# Mutations in a minibinder against nicotinamide-nucleotide amidase

The target is nicotinamide-nucleotide amidase from Pseudomonadota.

Target sequence: MREEQLRQLSTAVGHKLKDRGAWVTCAESCTGGWVAKALTDIAGSSAYFDRGFVTYSNAAKHDLLGVKESTLAEHGAVSDAVVREMALGALRAANADFAVSISGVAGPDGGTTEKPVGTVWFAFAKRDGKVSATKQLFYGDRDEVRLQAAVFALQTLLDDFL

Starting binder sequence: MKVIAKVTDDVNLVQTENTGIYFLKKGGRRQLLMFTDAEEEAIYRGDKELFDKAMAERALVVRTFIAAPDNQ

All structures and changes in binding described here are computational predictions, and none has been checked by measurement.

## The binder's strands and neighbouring loops

Step 1 puts aspartate in place of Asn12, on the binder's second strand, and predicted affinity is essentially unchanged. Neither side chain keeps a contact with the target, so the added charge probably has little to act on. The starting design remains the current lead.

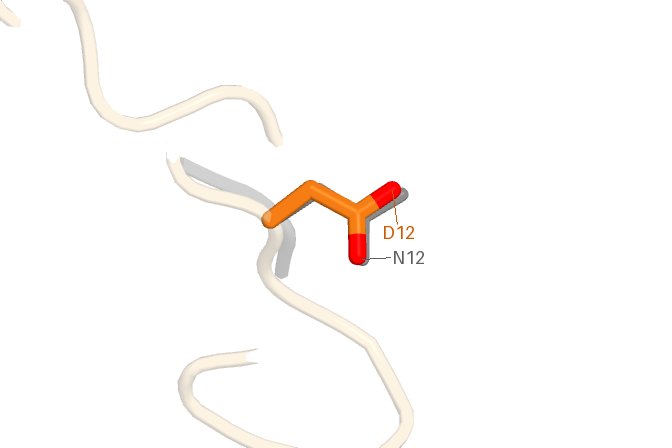
Aspartate in place of binder Asn12, with the old side chain gray and the new one orange; target residues, blue in close-ups, are too distant to appear here. Each close-up shows one of several predicted models, with close polar atoms joined by dashes; the text follows the consensus of the predictions, so the two can differ.

Step 2 combines leucine in place of Tyr22, on the third strand, with aspartate in place of Gln31, on the fourth. Predicted affinity decreases sharply. In the current lead, Tyr22 hydrogen-bonds to target Asp159, while Gln31 lies against target Gln136 and Leu137, bonding to the former and to the backbone of the latter. Leucine has no hydroxyl and aspartate has no amide donor, so either could be responsible, but the variant cannot be placed reliably on the target.

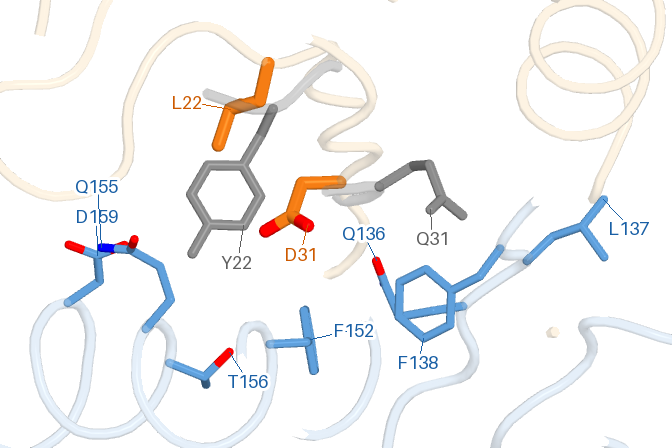
Leucine in place of Tyr22 and aspartate in place of Gln31, overlaid on the earlier pose near target Gln136, Leu137 and Asp159.

With lysine in place of Thr16 on the second strand and tyrosine in place of Asn18 in the following loop, step 3 gives a large decrease in predicted affinity. Both original residues hydrogen-bond to target Asp159, and Asn18 also bonds to target Gln155 and Leu158. Larger side chains may not fit this polar network, although the variant's position is too uncertain to tell.

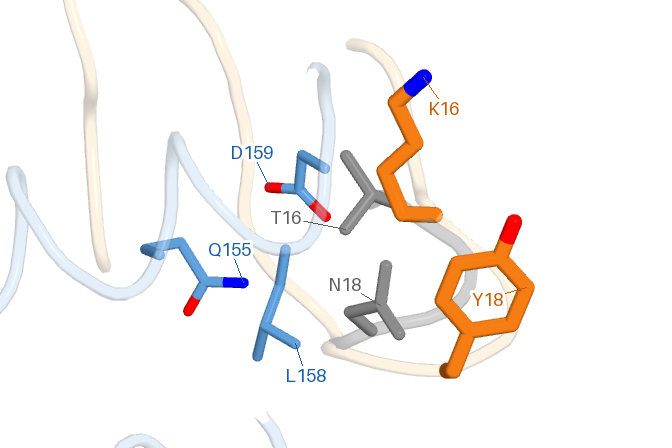
Lysine in place of Thr16 and tyrosine in place of Asn18, overlaid on the earlier pose beside target Gln155, Leu158 and Asp159.

Step 4 introduces proline in place of Leu32 on the fourth strand and asparagine in place of Met34 in the next loop. Predicted affinity decreases. Proline still rests against target Phe138 and Phe152, but it lacks a backbone NH, and the backbone hydrogen bond to target Gln136 disappears. Asn34 gives up methionine's packing against target Arg2 and Val151 and bonds to target Met1 and Glu144. The binder also shifts, separating its Thr16 from target Asp159. The new bonds apparently do not repay these losses.

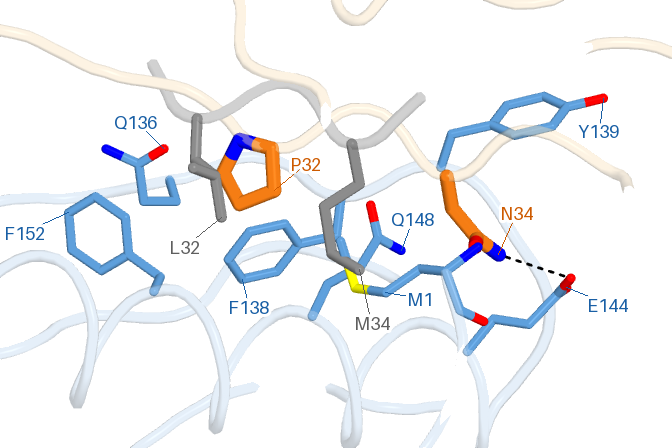
Proline in place of Leu32 and asparagine in place of Met34, with target Met1, Gln136, Phe138, Glu144 and Phe152.

## Around target Leu137 and Asp159

Step 5 places tyrosine in place of Leu60 on the binder's second helix, leaving predicted affinity about the same. Leucine only grazes target Leu137, whereas the larger ring packs against it. This extra contact brings no evident benefit, and the mutation is not kept.

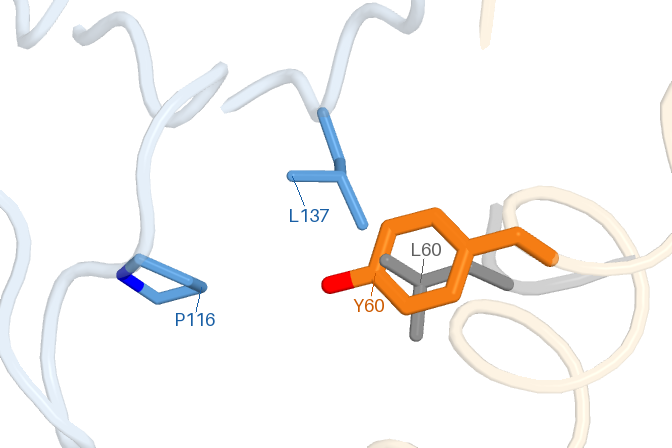
Tyrosine in place of Leu60, with target Pro116 and Leu137.

Histidine in place of Gln31 is the sole mutation in step 6, and predicted affinity decreases steeply. No dependable model of the complex emerges. The rigid ring plausibly cannot reproduce the bonds that glutamine's flexible amide makes with target Gln136 and Leu137.

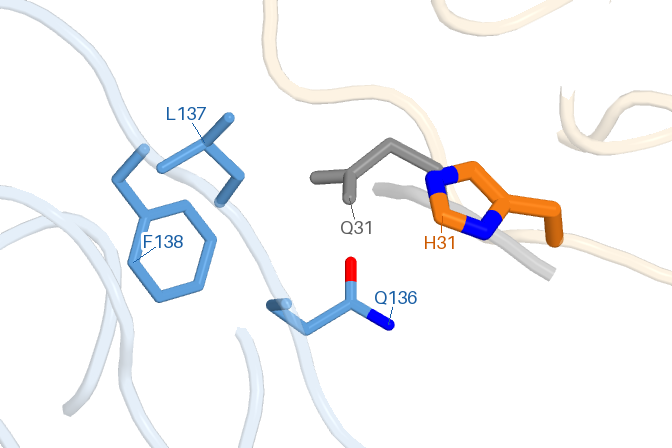
Histidine in place of Gln31, with target Gln136, Leu137 and Phe138.

In step 7, serine in place of Asn18 decreases predicted affinity. Serine retains the backbone bond to target Gln155 and the packing against target Leu158, but loses the hydrogen bonds to target Asp159 and the Leu158 backbone. Its short hydroxyl side chain probably cannot span both partners.

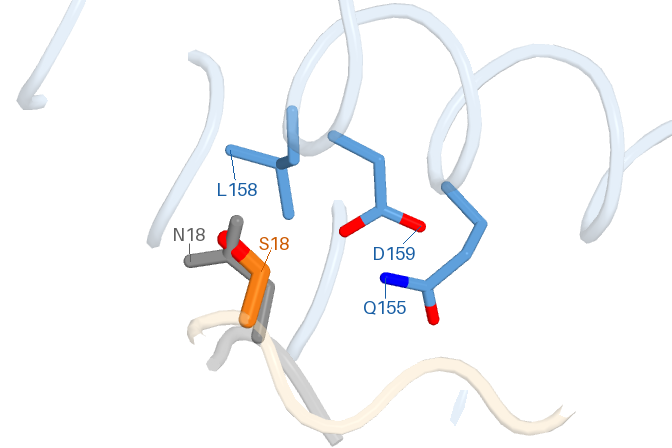
Serine in place of Asn18, with target Gln155, Leu158 and Asp159.

Step 8 pairs glutamate in place of Gly20, on the third strand, with valine in place of Gln31. Predicted affinity decreases greatly, and the binding geometry is unresolved. Gly20 lies at the edge of contact with target Gln155 and Asp159, where glutamate could add both crowding and charge repulsion. Valine cannot form glutamine's side-chain bonds, and the two effects are not separated here.

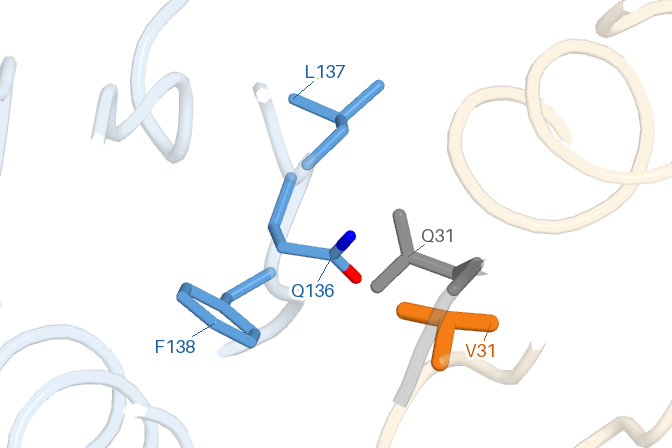
Valine in place of Gln31, with target Gln136, Leu137 and Phe138.

Glutamate in place of Gln72, at the binder's C-terminus, makes little difference to predicted affinity in step 9. The hydrogen bond to target Lys135 is lost and no stable salt bridge replaces it, suggesting that this terminal contact contributes little. The starting design is still the current lead.

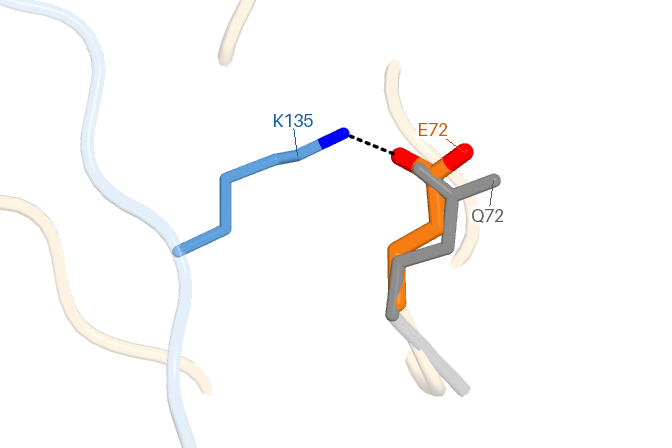
Glutamate in place of Gln72, with target Lys135.

Step 10 pairs histidine in place of Thr16 with valine in place of Gln31. Predicted affinity increases greatly, and this variant becomes the current lead. His16 keeps a hydrogen bond to target Asp159 and also bonds to and packs against target Gln155, as suits a ring with two polar nitrogens. Val31 retains only packing against target Gln136. The binder shifts: its Asn18 releases target Gln155 and Leu158, while its Thr19 engages target Gln5, Leu9 and Gln155. The contacts point toward histidine as the helpful change, but neither mutation is tested alone.

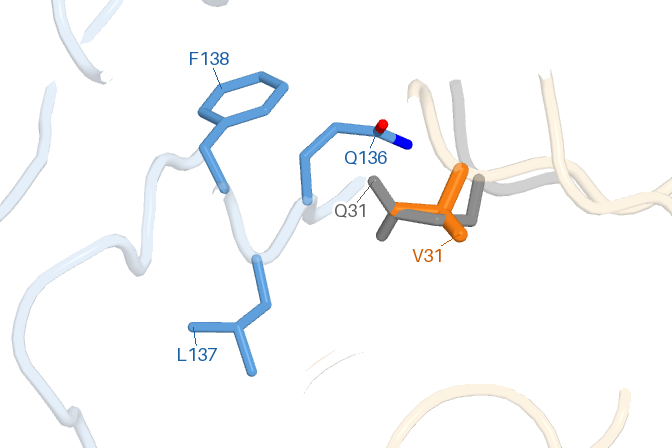
Valine in place of Gln31, beside target Gln136, Leu137 and Phe138.

## Binder position 16 and the target helix

Step 11 puts aspartate in place of His16, and predicted affinity decreases sharply. Aspartate makes only glancing contact with target Gln155 and no bond to target Asp159. Binder Phe23 also leaves target Phe152, and binder Arg30 loses its bond to target Thr156. A short, negative side chain seems poorly suited to a site beside another carboxylate.

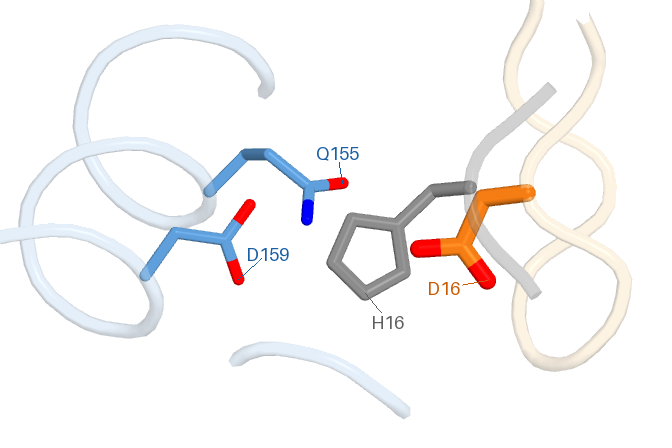
Aspartate in place of His16, with target Gln155 and Asp159.

Step 12 combines aspartate in place of His16 with lysine in place of Glu49, on the second helix. The decrease in predicted affinity is again large. Asp16 bonds to target Gln155 here, but not to target Asp159, and the same contacts of binder Phe23 and Arg30 are lost. Position 49 has no persistent target contact with either charge.

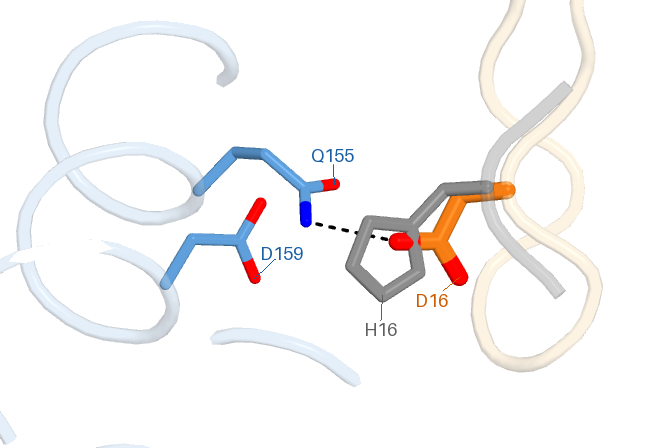
Aspartate in place of His16, near target Gln155 and Asp159.

In step 13, aspartate in place of His16 accompanies glutamate in place of Asp37, on the first helix. Predicted affinity decreases steeply. Asp16 bonds to target Gln155 but sits close to the like charge of target Asp159, while Glu37 merely brushes target Met1. Given step 11, Asp16 is probably enough to explain the loss, and the current lead keeps His16.

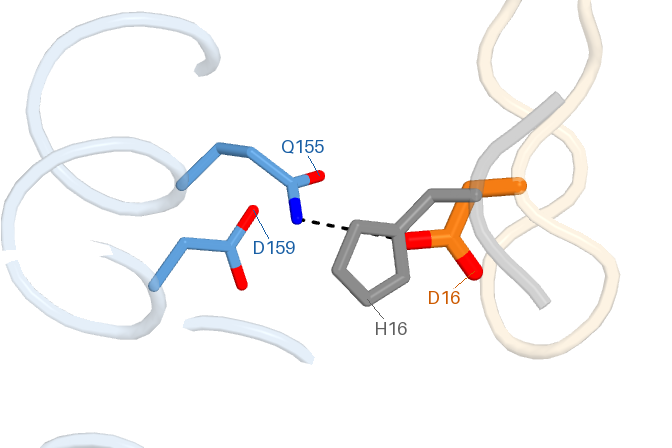
Aspartate in place of His16, beside target Gln155 and Asp159.

## The binder's fourth strand, adjoining loop and second helix

Glutamine in place of Phe35, in the loop after the fourth strand, strongly decreases predicted affinity in step 14. The backbone bond to target Arg2 survives, so this residue's own contacts do not explain the result. Other contacts rearrange, with some gained but with binder Thr19 losing its bond to target Gln155 and binder Ile21 leaving target Val151. The phenyl ring may help hold the binder in shape.

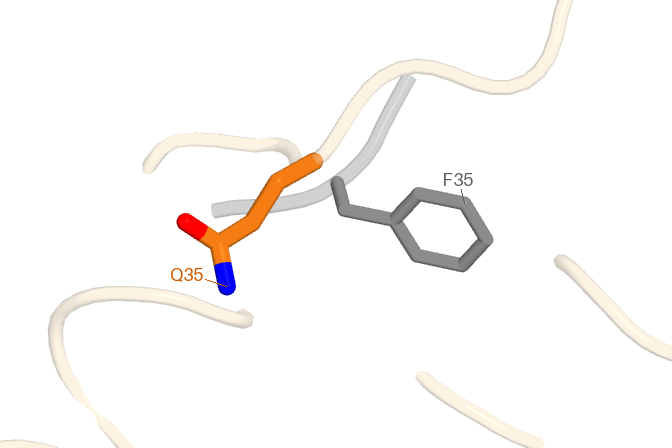
Glutamine in place of Phe35, with no target residue near enough to draw.

Step 15 introduces glutamate in place of Arg58 on the second helix, and predicted affinity decreases greatly. Arginine lies against target Tyr139, where its long, flat-ended, positive side chain suits an aromatic ring. Glutamate is likely a poor substitute, although its contacts cannot be modelled with confidence.

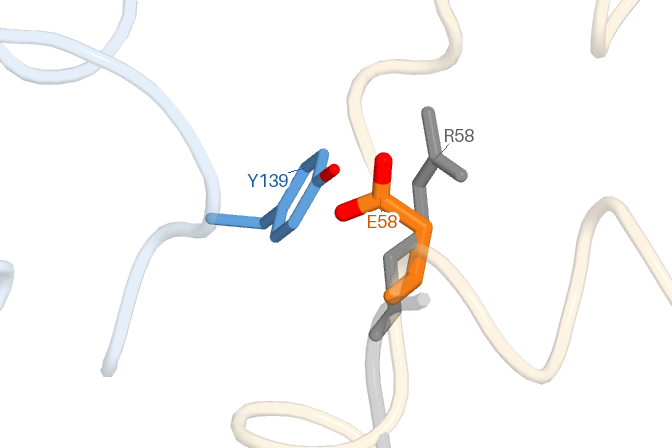
Glutamate in place of Arg58, overlaid on the earlier pose beside target Tyr139.

Step 16 makes two loop mutations, histidine in place of Leu33 and glutamate in place of Phe35. A large decrease in predicted affinity follows, with no reliable placement of the binder. Leu33 has only marginal contact with target Gln148, and Phe35 bonds to target Arg2 through its backbone. As in step 14, losing hydrophobic side chains may disturb the binder itself.

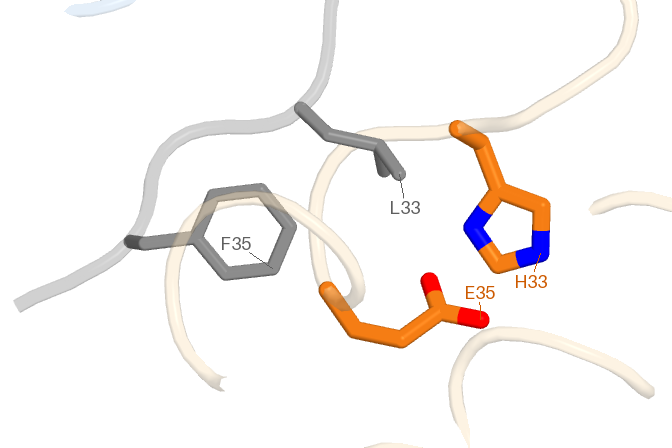
Histidine in place of Leu33 and glutamate in place of Phe35, overlaid on the earlier pose with no target residue near enough to draw.

Step 17 puts asparagine in place of Val31. Predicted affinity increases sharply, and the variant becomes the current lead. Asn31 still packs against target Gln136 and adds a hydrogen bond to the backbone of target Leu137, a partner of the original glutamine. Restoring an amide beside this target strand probably accounts for the gain, which comes even though binder Leu60 loses its packing against target Leu137.

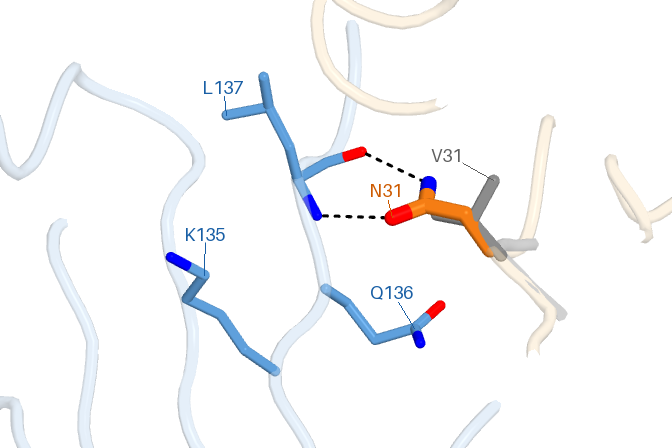
Asparagine in place of Val31, with target Lys135, Gln136 and Leu137.

Step 18 combines isoleucine in place of Asn31 with glutamine in place of Thr36 in the loop, and predicted affinity decreases greatly. Isoleucine packs against target Gln136 but cannot make the side-chain bond to target Leu137. Gln36 gains a bond to target Glu144, while binder Arg30 and Met34 lose theirs to target Thr156 and Gln148, respectively. The result fits a preference for an amide at position 31, though Gln36 may contribute.

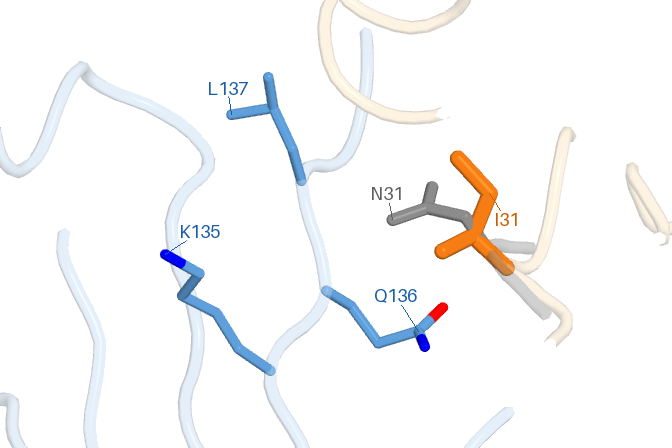
Isoleucine in place of Asn31, with target Lys135, Gln136 and Leu137.

## The interface as a whole

The best design comes from step 17. It carries histidine in place of Thr16 and asparagine in place of Gln31, its interface is modelled confidently, and its predicted affinity is far above that of the start.

Final binder sequence: MKVIAKVTDDVNLVQHENTGIYFLKKGGRRNLLMFTDAEEEAIYRGDKELFDKAMAERALVVRTFIAAPDNQ

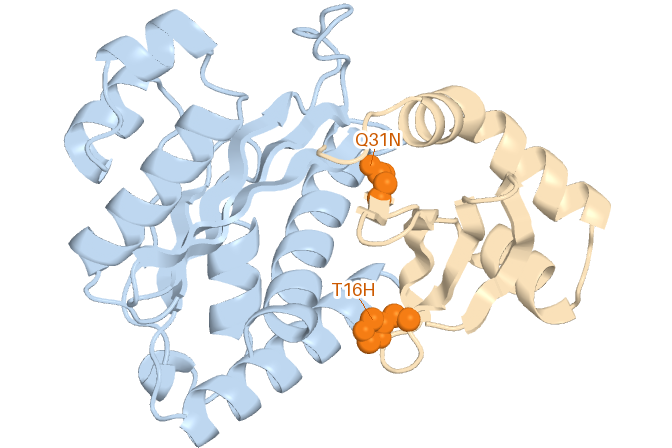
The final complex, with the target pale blue, the binder pale orange and side chains that differ from the start shown as orange spheres.

The predictions favor a binder that engages both the target strand around Gln136 and the target helix bearing Gln155 and Asp159. At binder position 31, they favor an amide that reaches the backbone of target Leu137. Asparagine does far better than valine, though it is never compared directly with glutamine. At position 16, they favor histidine, which bridges target Gln155 and Asp159. Binder Leu32 supplies a backbone bond to target Gln136 and hydrophobic packing against target Phe138, Val151 and Phe152. Binder Arg58, against target Tyr139, and Phe35 also appear worth preserving.

The predictions disfavor aspartate at binder position 16, glutamate at 58, polar replacements for Phe35 and, in the starting design, histidine at 31 or serine at 18. Proline at 32 is suspect, though tested only alongside another mutation. Changes tried at positions 12, 60 and 72 offer no predicted advantage.